# Substitutions in an antibody against a DUF6878 protein

The target is a DUF6878 domain-containing protein from Sphingomonadaceae. The site combines the end of a helix, the loop that follows it, a protruding turn between strands and a few neighboring loops.

Target sequence: MSDTATAAPPAAGSAFDACKQAFFPILAAHGIARVTIGYNGEGDEGQVNDVAAFDDAGDQVDLPAVDCERHQLGFDGTIASDVTDLASALDSFATEALCALYMGWEDNAGSCGELEILTAPRTVTLTHNWRIETFDTTVSEL

The binder is an antibody Fv, with VH and VL each numbered sequentially.

Starting design: VH: DVQLQESGPGLVKPSQSLSLTCSVTGYSITEAFHWNWIRQFPGNKLEWMGYINLKGIINYNPSLKNRVSITRDTSKNQFFLKLNSVTAEDTARYYCTRSYYFFDYWGQGTLVTVSA VL: DIVMTQSQKFMSTSVGDRVSITCKASQNIKSKLAWYQQKPGQSPKLLIYSASSRFTGVPDRFTGSGSGTDFTLTINNMKSEDLADYFCQQAYGRTHTFGAGTKLELK

A model of the two together, with the target as the first chain:
């Protein structure tokens, strides 16, 4: 008689999944169809600074001033949770994703990109562009 | 507690491939972090080889990019190192580690000797 | 590549001393530096991260300082269990490099 077949590992939650479970209902309740969060990092400086929200018609609207659960991953791998305003929760979500996926995004030549949140399909997509330096050389004879 | 454990052959012949497994317990490799390979040569020099992250994105040490491959099996909570075309200079103790910026958990390391 | 230089390969010390181990980066790495302790037959252990923050369980006699290019690990009131190799590591940009290490020895 074998006893080994049925043990499941403990379920592990994702801080990203917890954040999505928190903000998607809020976005839906306020008629926000799309959020974009732009970032730009170079010269050892980085900003997550172009948060924009859009309704179903594609018109830009303000983010509502409402509370949202925020879930952040500690460096020890545990999840810290609090409540903050929706804009801060979205900003934290984008920053956590950058650090987790693209460490060094702000260093040297850096990177830029956009996080896109689509409310109806409940999708989050990060488009990330690492910068490279090239030269456009021109030679002139005097 | 998070634990990482390396396994694989301790002896590899020159020109062949070195293959190692890291088994992770106490944390899911898809939850967070970068999952790294670091080796330590005779004489104690440490070299970061690369990582695979929670979403399967890979970043290699440029000095090794043509020889190194890092993969994972998320159903077993394992990640793997393959190093091709090895020479005696690849003899080292190989560690698997967890990080974002800094390596907080290390395996015990496994010695791999490359010799005829 | 960012070269991390630990200019002292060996340092002689005594129990109770204050010991300072230095690490120099070949370019500005801000505070993206860690220190590791390695005892014979063991894996490296994280001591200090982000230049000056102690990792969990690290005694307060270990302190990290510096930013930019020059970094120091200080051990106050050195104990016999602190005899080990110490490595610095940078996490600037997309790569990681280590110093060659500093070995603490008894006088």
């Amino acid at each position: 008689m074998s006893d080994t077949a049925t043990a499941a590992p403990p379920a592990a939650g994702s801080a990203f999944d917890a954040c999505k479970q928190a903000f998607f209902p809020i976005l839906a309740a306020h008629g926000i169809a799309r959020v974009t969060i732009g970032y730009n990092g170079e010269g050892d400086e980085g900003q997550v600074n172009d948060v924009a929200a859009f309704d179903d018609a594609g018109d830009q609207v303000d983010l509502p001033a409402v509370d949202c659960e925020r879930h952040q991953l500690g460096f020890d791998g545990t999840i810290a949770s609090d409540v903050t305003d929706l804009a801060s929760a979205l900003d934290s979500f984008a920053t956590e994703a950058l650090c987790a996926l693209y460490m060094g995004w702000e260093d040297n030549a850096g990177s830029c990109g956009e996080l896109e949140i689509l409310t109806a399909p409940r999708t989050v997509t990060l488009t990330h562009n690492w910068r490279i330096e090239t030269f456009d050389t021109t030679v002139s004879e005097l | 507690d998070v634990q990482l454990q390396e396994s694989g052959p301790g002896l590899v012949k020159p020109s062949q491939s070195l293959s190692l497994t890291c088994s992770v317990t106490g944390y899911s490799i898809t939850e967070a972090f970068h999952w790294n390979w670091i080796r330590q040569f005779p004489g104690n020099k440490l070299e970061w080889m690369g990582y695979i992250n929670l979403k399967g994105i890979i970043n290699y040490n440029p000095s090794l990019k043509n020889r190194v491959s890092i993969t994972r099996d998320t159903s077993k909570n394992q990640f793997f190192l393959k190093l091709n075309s090895v020479t005696a200079e690849d003899t080292a103790r190989y560690y698997c580690t967890r990080s974002y910026y800094f390596f907080d958990y290390w395996g015990q390391g496994t010695l791999v000797t490359v010799s005829a | 590549d960012i070269v991390m230089t630990q200019s002292q390969k060996f340092m002689s010390t005594s129990v109770g001393d204050r010991v300072s181990i230095t690490c120099k980066a070949s370019q500005n790495i801000k505070s993206k530096l860690a220190w590791y302790q390695q005892k014979p037959g063991q894996s490296p252990k994280l001591l200090i991260y982000s230049a000056s923050s102690r990792f969990t369980g690290v005694p307060d006699r270990f302190t990290g300082s510096g930013s930019g290019t020059d970094f120091t690990l200080t051990i106050n009131n050195m104990k016999s269990e602190d005899l080990a190799d110490y490595f610095c590591q940078q996490a600037y940009g997309r790569t990681h490099t280590f110093g060659a290490g500093t070995k603490l020895e008894l006088k």

All structures and binding outcomes here come from computation, not measurement. Each variant is made from, and compared with, the best design so far, called the working design.

## VL Y92K

VL Tyr92, in CDR-L3, packs against target Asp44, Asp107 and Asn108, hydrogen bonding to Asp44 and the Asn108 backbone. Lysine here is predicted to be harmless but no better, and is not kept. It forms a salt bridge with Asp44, which may just offset losing Asn108.

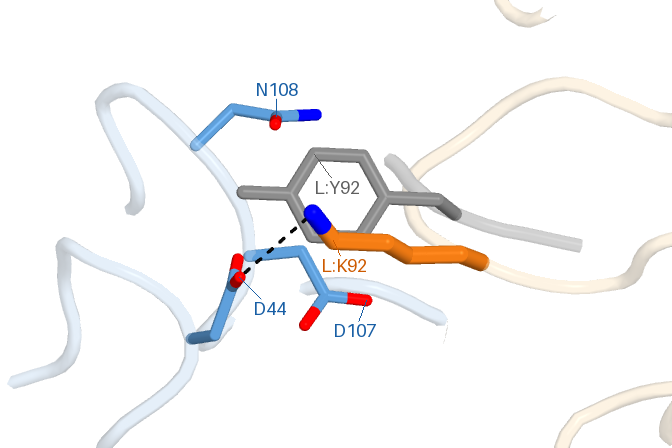
VL Y92K near target Asp44, Asp107 and Asn108, with the old side chain gray, the new one orange and target residues blue. Only one of the repeated predictions is pictured each time, with dashes for its possible hydrogen bonds; the text goes by what most predictions agree on, which may be fewer bonds.

## VL S53N

VL Ser53, in CDR-L2, has no consistent contact with the target. The substitution is computed to be neutral and is set aside. Asparagine does not engage the target either.

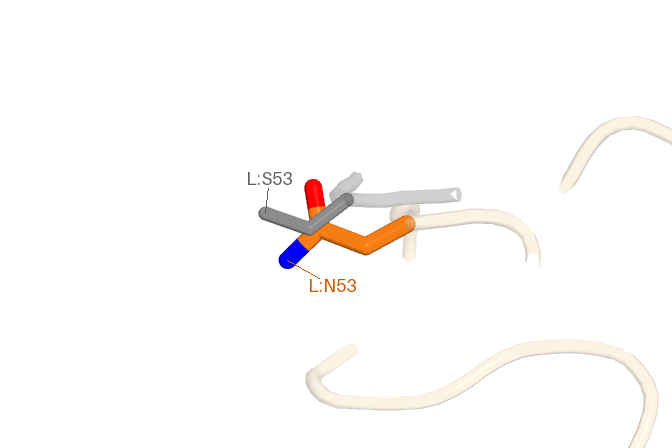
VL S53N, with no target residue close enough to draw.

## VL K32L/G93S

VL Lys32, in CDR-L1, forms salt bridges with target Glu106 and Asp107, while the VL Gly93 backbone hydrogen bonds to Asp107. Together these substitutions are predicted to be harmful, and no reliable binding pose emerges. Removing a positive charge from an acidic patch is a plausible cause, though serine may contribute.

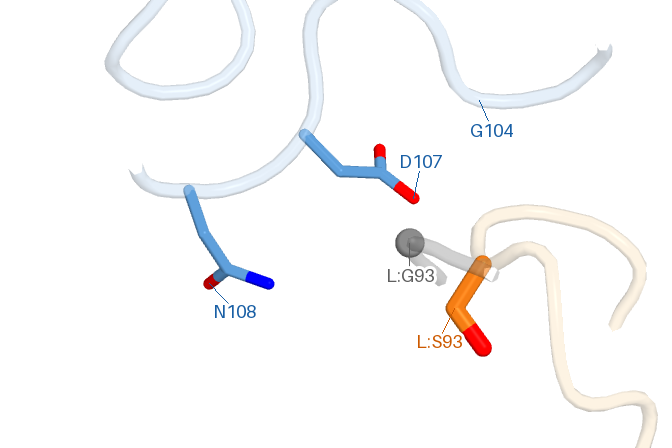
VL G93S near target Gly104, Asp107 and Asn108.

## VH I57V and VL Y92S

VH Ile57, in CDR-H2, rests on target Leu101 and Tyr102, and VL Tyr92 lies against Asp44, Asp107 and Asn108. Shortening both is computed to be unfavorable. The model cannot place the antibody confidently, perhaps because both chains give up packing surface.

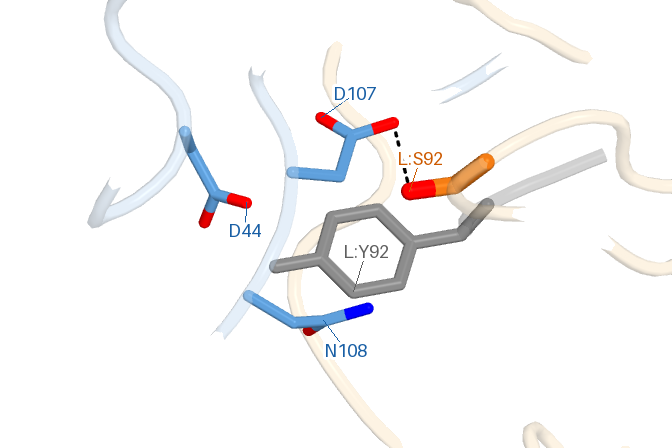
VL Y92S near target Asp44, Asp107 and Asn108.

## VH H34K

VH His34, in CDR-H1, hydrogen bonds to the backbone of target Ala100 and packs against Met103. Lysine is predicted to be harmful here, leaving the pose uncertain. A flexible, charged chain may be a poor replacement for a ring beside methionine.

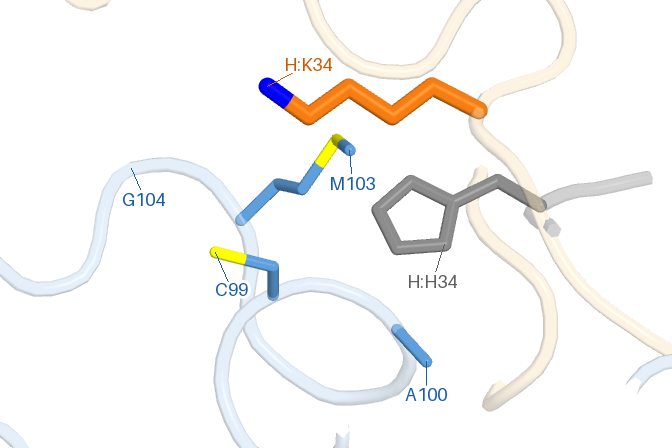
VH H34K near target Cys99, Ala100, Met103 and Gly104.

## VH H34Y

The same histidine, touching target Ala100 and Met103, now becomes tyrosine. This is computed to be strongly favorable, and the variant becomes the working design.

VH Tyr34 packs against Ala100, Leu101 and Met103 and comes within hydrogen-bonding reach of the backbone from Cys99 through Met103. Helix ends expose backbone groups that lack partners, so a hydroxyl held there by a rigid ring probably suits this spot. The gain comes despite VH Glu31 losing its bond to the target Ser14 backbone.

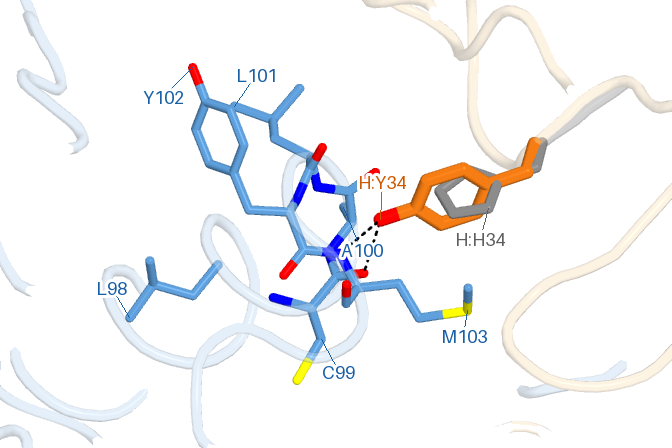
VH H34Y beside target residues Leu98 through Met103.

## VL Y92S/G93T

VL Tyr92 hydrogen bonds to target Asp44 and Asn108, and VL Gly93 to Asp107. Replacing both is predicted to be harmful. Serine and threonine only graze these loops, and VL Lys32 loses its salt bridge to Asp107, suggesting a looser fit across the acidic patch.

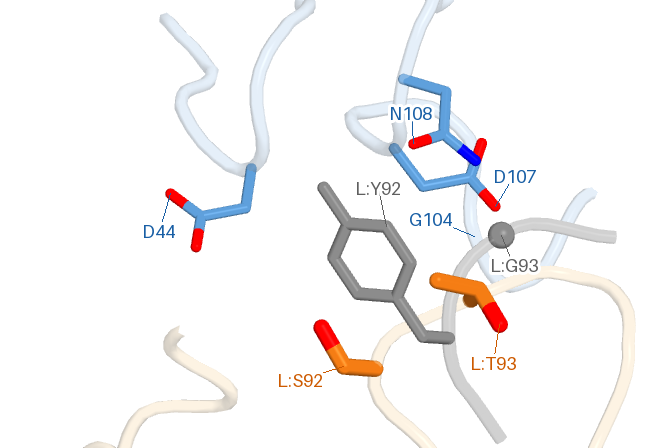
VL Y92S/G93T near target Asp44, Gly104, Asp107 and Asn108.

## VH F33I/N53F

VH Phe33 packs against target Leu73 and Gly77, while VH Asn53 hydrogen bonds to the Leu101 backbone. The pair is computed to be strongly unfavorable, with no dependable pose. Isoleucine lacks the flat ring, and phenylalanine is bulky and cannot form asparagine's bond, so either could be responsible.

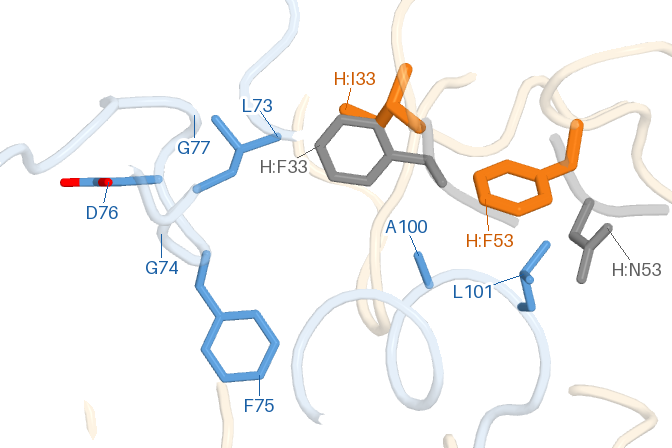
VH F33I/N53F near target Leu73 through Gly77, Ala100 and Leu101.

## VH N53G/Y100E

VH Asn53 bonds to the target Leu101 backbone, and VH Tyr100, in CDR-H3, packs against Phe75, Cys99 and Ala100. These substitutions are predicted to be harmful. Glycine makes no lasting contact, and glutamate only brushes Leu73 and Met103. VH Tyr34 also loses its Leu101 bond, and VH Leu54 leaves Ala100. A charge probably fits this nonpolar surface poorly, though its effect is not isolated.

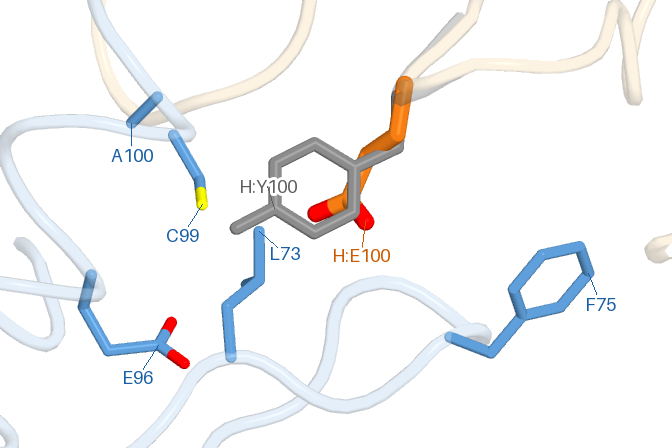
VH Y100E near target Leu73, Phe75, Glu96, Cys99 and Ala100.

## VH Y34F/N53A

VH Tyr34 and Asn53 both hydrogen bond to backbone around the target's helix end. Removing their polar groups is computed to be unfavorable. Phenylalanine keeps the packing on Ala100, Leu101 and Met103, but alanine scarcely reaches Ala100 and the bonds from both positions disappear. VH Glu31 regains its Ser14 bond, while other packing on Ala100 and Phe75 is lost. The ring alone seems insufficient, although the substitutions cannot be judged separately.

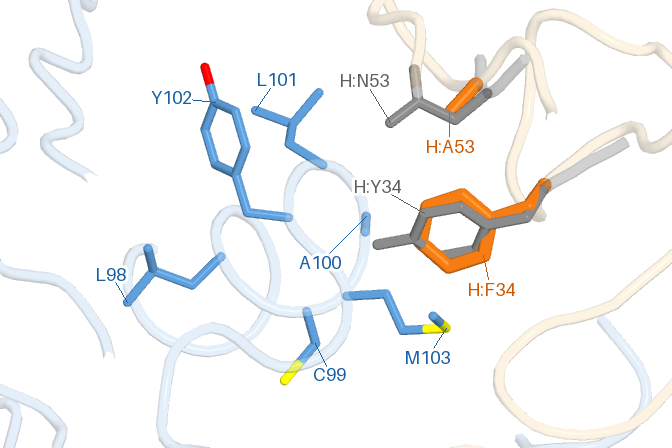
VH Y34F/N53A beside target residues Leu98 through Met103.

## VH F102Y and VL Y92K

VH Phe102, in CDR-H3, packs against target Phe75, and VL Tyr92 still meets Asp44, Asp107 and Asn108. This combination is predicted to be helpful, and both substitutions enter the working design.

The new tyrosine stays on Phe75, and the lysine forms a salt bridge with Asp44 while touching Asp107. Packing around the target's turn shifts: VH Tyr100 gains Gly74, VH Tyr101 gains Phe75 and VL Tyr49 gains Asp76. Meanwhile, VL Leu46 and Phe55 release Phe75, and VH Ala32 releases Leu73. Y92K alone was neutral earlier, which hints at a role for F102Y, but that was on a different background.

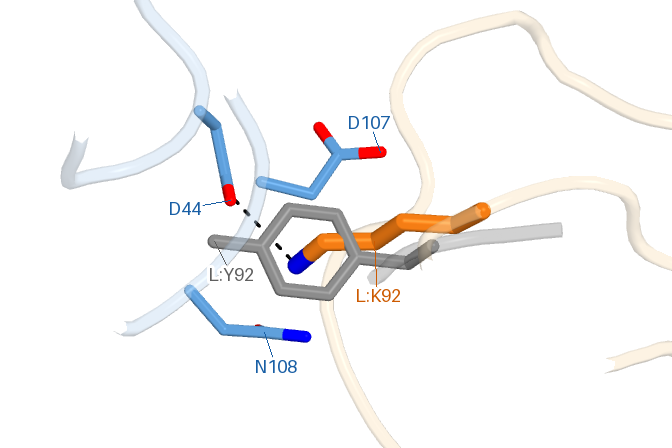
VL Y92K near target Asp44, Asp107 and Asn108.

## VH A32G

VH Ala32 now has no persistent target contact. Glycine is computed to be unfavorable. It only skims target Leu73, while VH Glu31, Tyr34 and Tyr100 lose packing on Ser14, Leu101 and Gly74, respectively. The extra flexibility may unsettle CDR-H1 and its neighbors.

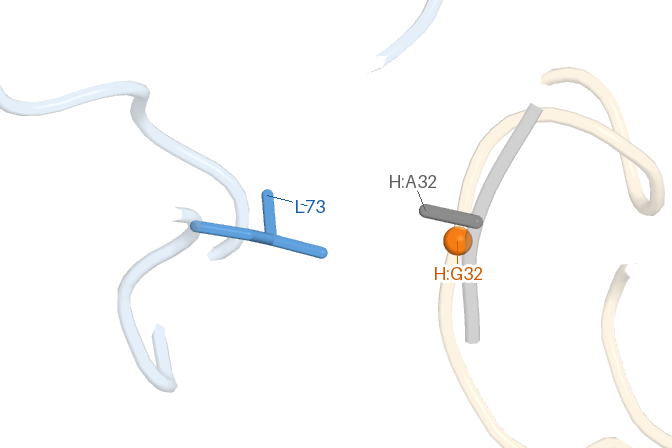
VH A32G near target Leu73.

## VL S50T/F55K

In CDR-L2, VL Ser50 lightly touches target Phe75, and VL Phe55 barely reaches Asp76. The prediction is that this pair is helpful, so both are carried forward. Threonine remains marginal, whereas lysine hydrogen bonds to the Asp76 backbone. That bond, with a positive charge near an aspartate, could explain the gain, though neither substitution is tested alone.

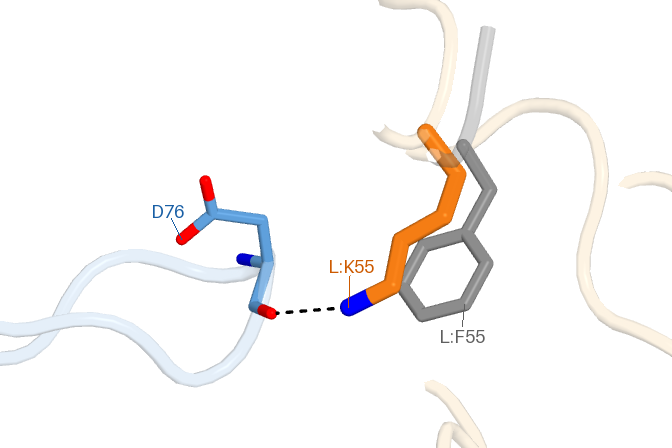
VL F55K near target Asp76.

## VL T50R/G93N

VL Thr50 grazes target Phe75, and the VL Gly93 backbone bonds to Asp107. Enlarging both is predicted to be very harmful. Arginine packs on Phe75 and asparagine on Asp107, but the backbone bond disappears. Asp107 trades its salt bridge with VL Lys32 for one with VL Lys92, and packing on Gly74 and Asp76 is lost. The added bulk may displace well-seated neighbors.

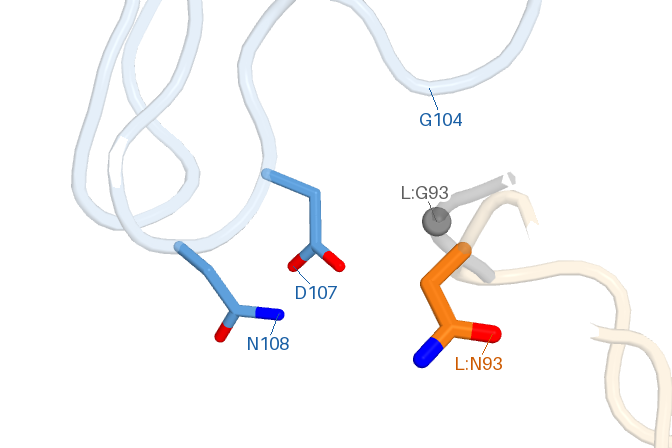
VL G93N near target Gly104, Asp107 and Asn108.

## VH I57L

VH Ile57 packs against target Leu101 and Tyr102. Leucine is predicted to be harmless, without an advantage, so isoleucine stays. The similarly sized side chain preserves that packing, although VH Glu31 loses touch with target Ser14.

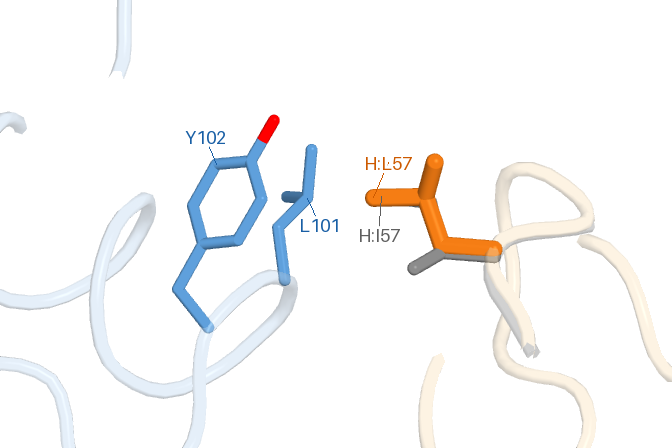
VH I57L near target Leu101 and Tyr102.

## VH Y34Q and VL K92V

VH Tyr34 packs and hydrogen bonds at the target's helix end, and VL Lys92 pairs with Asp44 and touches Asp107. Changing both is computed to be unfavorable. Glutamine makes only faint contact with Cys99, Ala100 and Met103, and valine keeps only the packing on Asp107. Both losses probably matter.

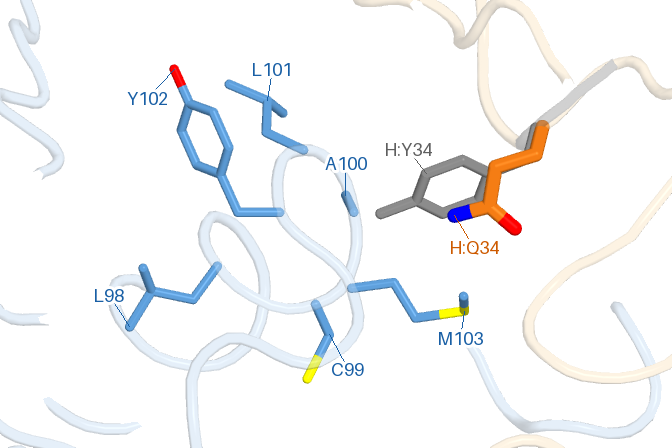
VH Y34Q beside target residues Leu98 through Met103.

## The final design

The best design carries VH H34Y/F102Y and VL S50T/F55K/Y92K. It is predicted to bind far better than the start, with a confidently modelled interface.

Final sequence: VH: DVQLQESGPGLVKPSQSLSLTCSVTGYSITEAFYWNWIRQFPGNKLEWMGYINLKGIINYNPSLKNRVSITRDTSKNQFFLKLNSVTAEDTARYYCTRSYYYFDYWGQGTLVTVSA VL: DIVMTQSQKFMSTSVGDRVSITCKASQNIKSKLAWYQQKPGQSPKLLIYTASSRKTGVPDRFTGSGSGTDFTLTINNMKSEDLADYFCQQAKGRTHTFGAGTKLELK

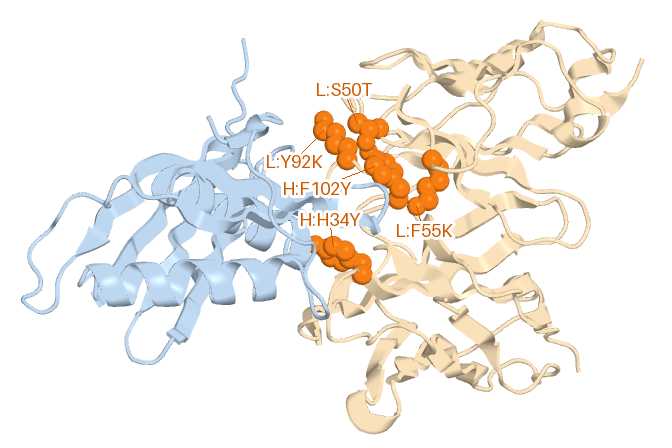
The final complex, with the target pale blue, the binder pale orange and substituted side chains as orange spheres.

## What this target wants from a binder

The predictions most clearly favor tyrosine at VH 34, offering both a ring and a hydroxyl to target Cys99 through Met103. Nearby, they favor keeping VH Asn53 for the Leu101 backbone and isoleucine or leucine at VH 57. Around target Leu73 through Gly77, the preferred designs use aromatics: VH Phe33, Tyr100, Tyr101 and Tyr102, and VL Tyr49.

The acidic surface appears to suit VL lysines, with Lys32 at Glu106 and Asp107, Lys55 at Asp76, and Lys92 at Asp44, where tyrosine also serves.

The predictions argue against lysine at VH 34 and glycine at VH 32. Less certainly, since the evidence comes from paired substitutions, they discourage removing the polar group of VH Asn53, putting a charge at VH 100, shortening VL 92 or replacing VL Gly93, whose backbone meets target Asp107.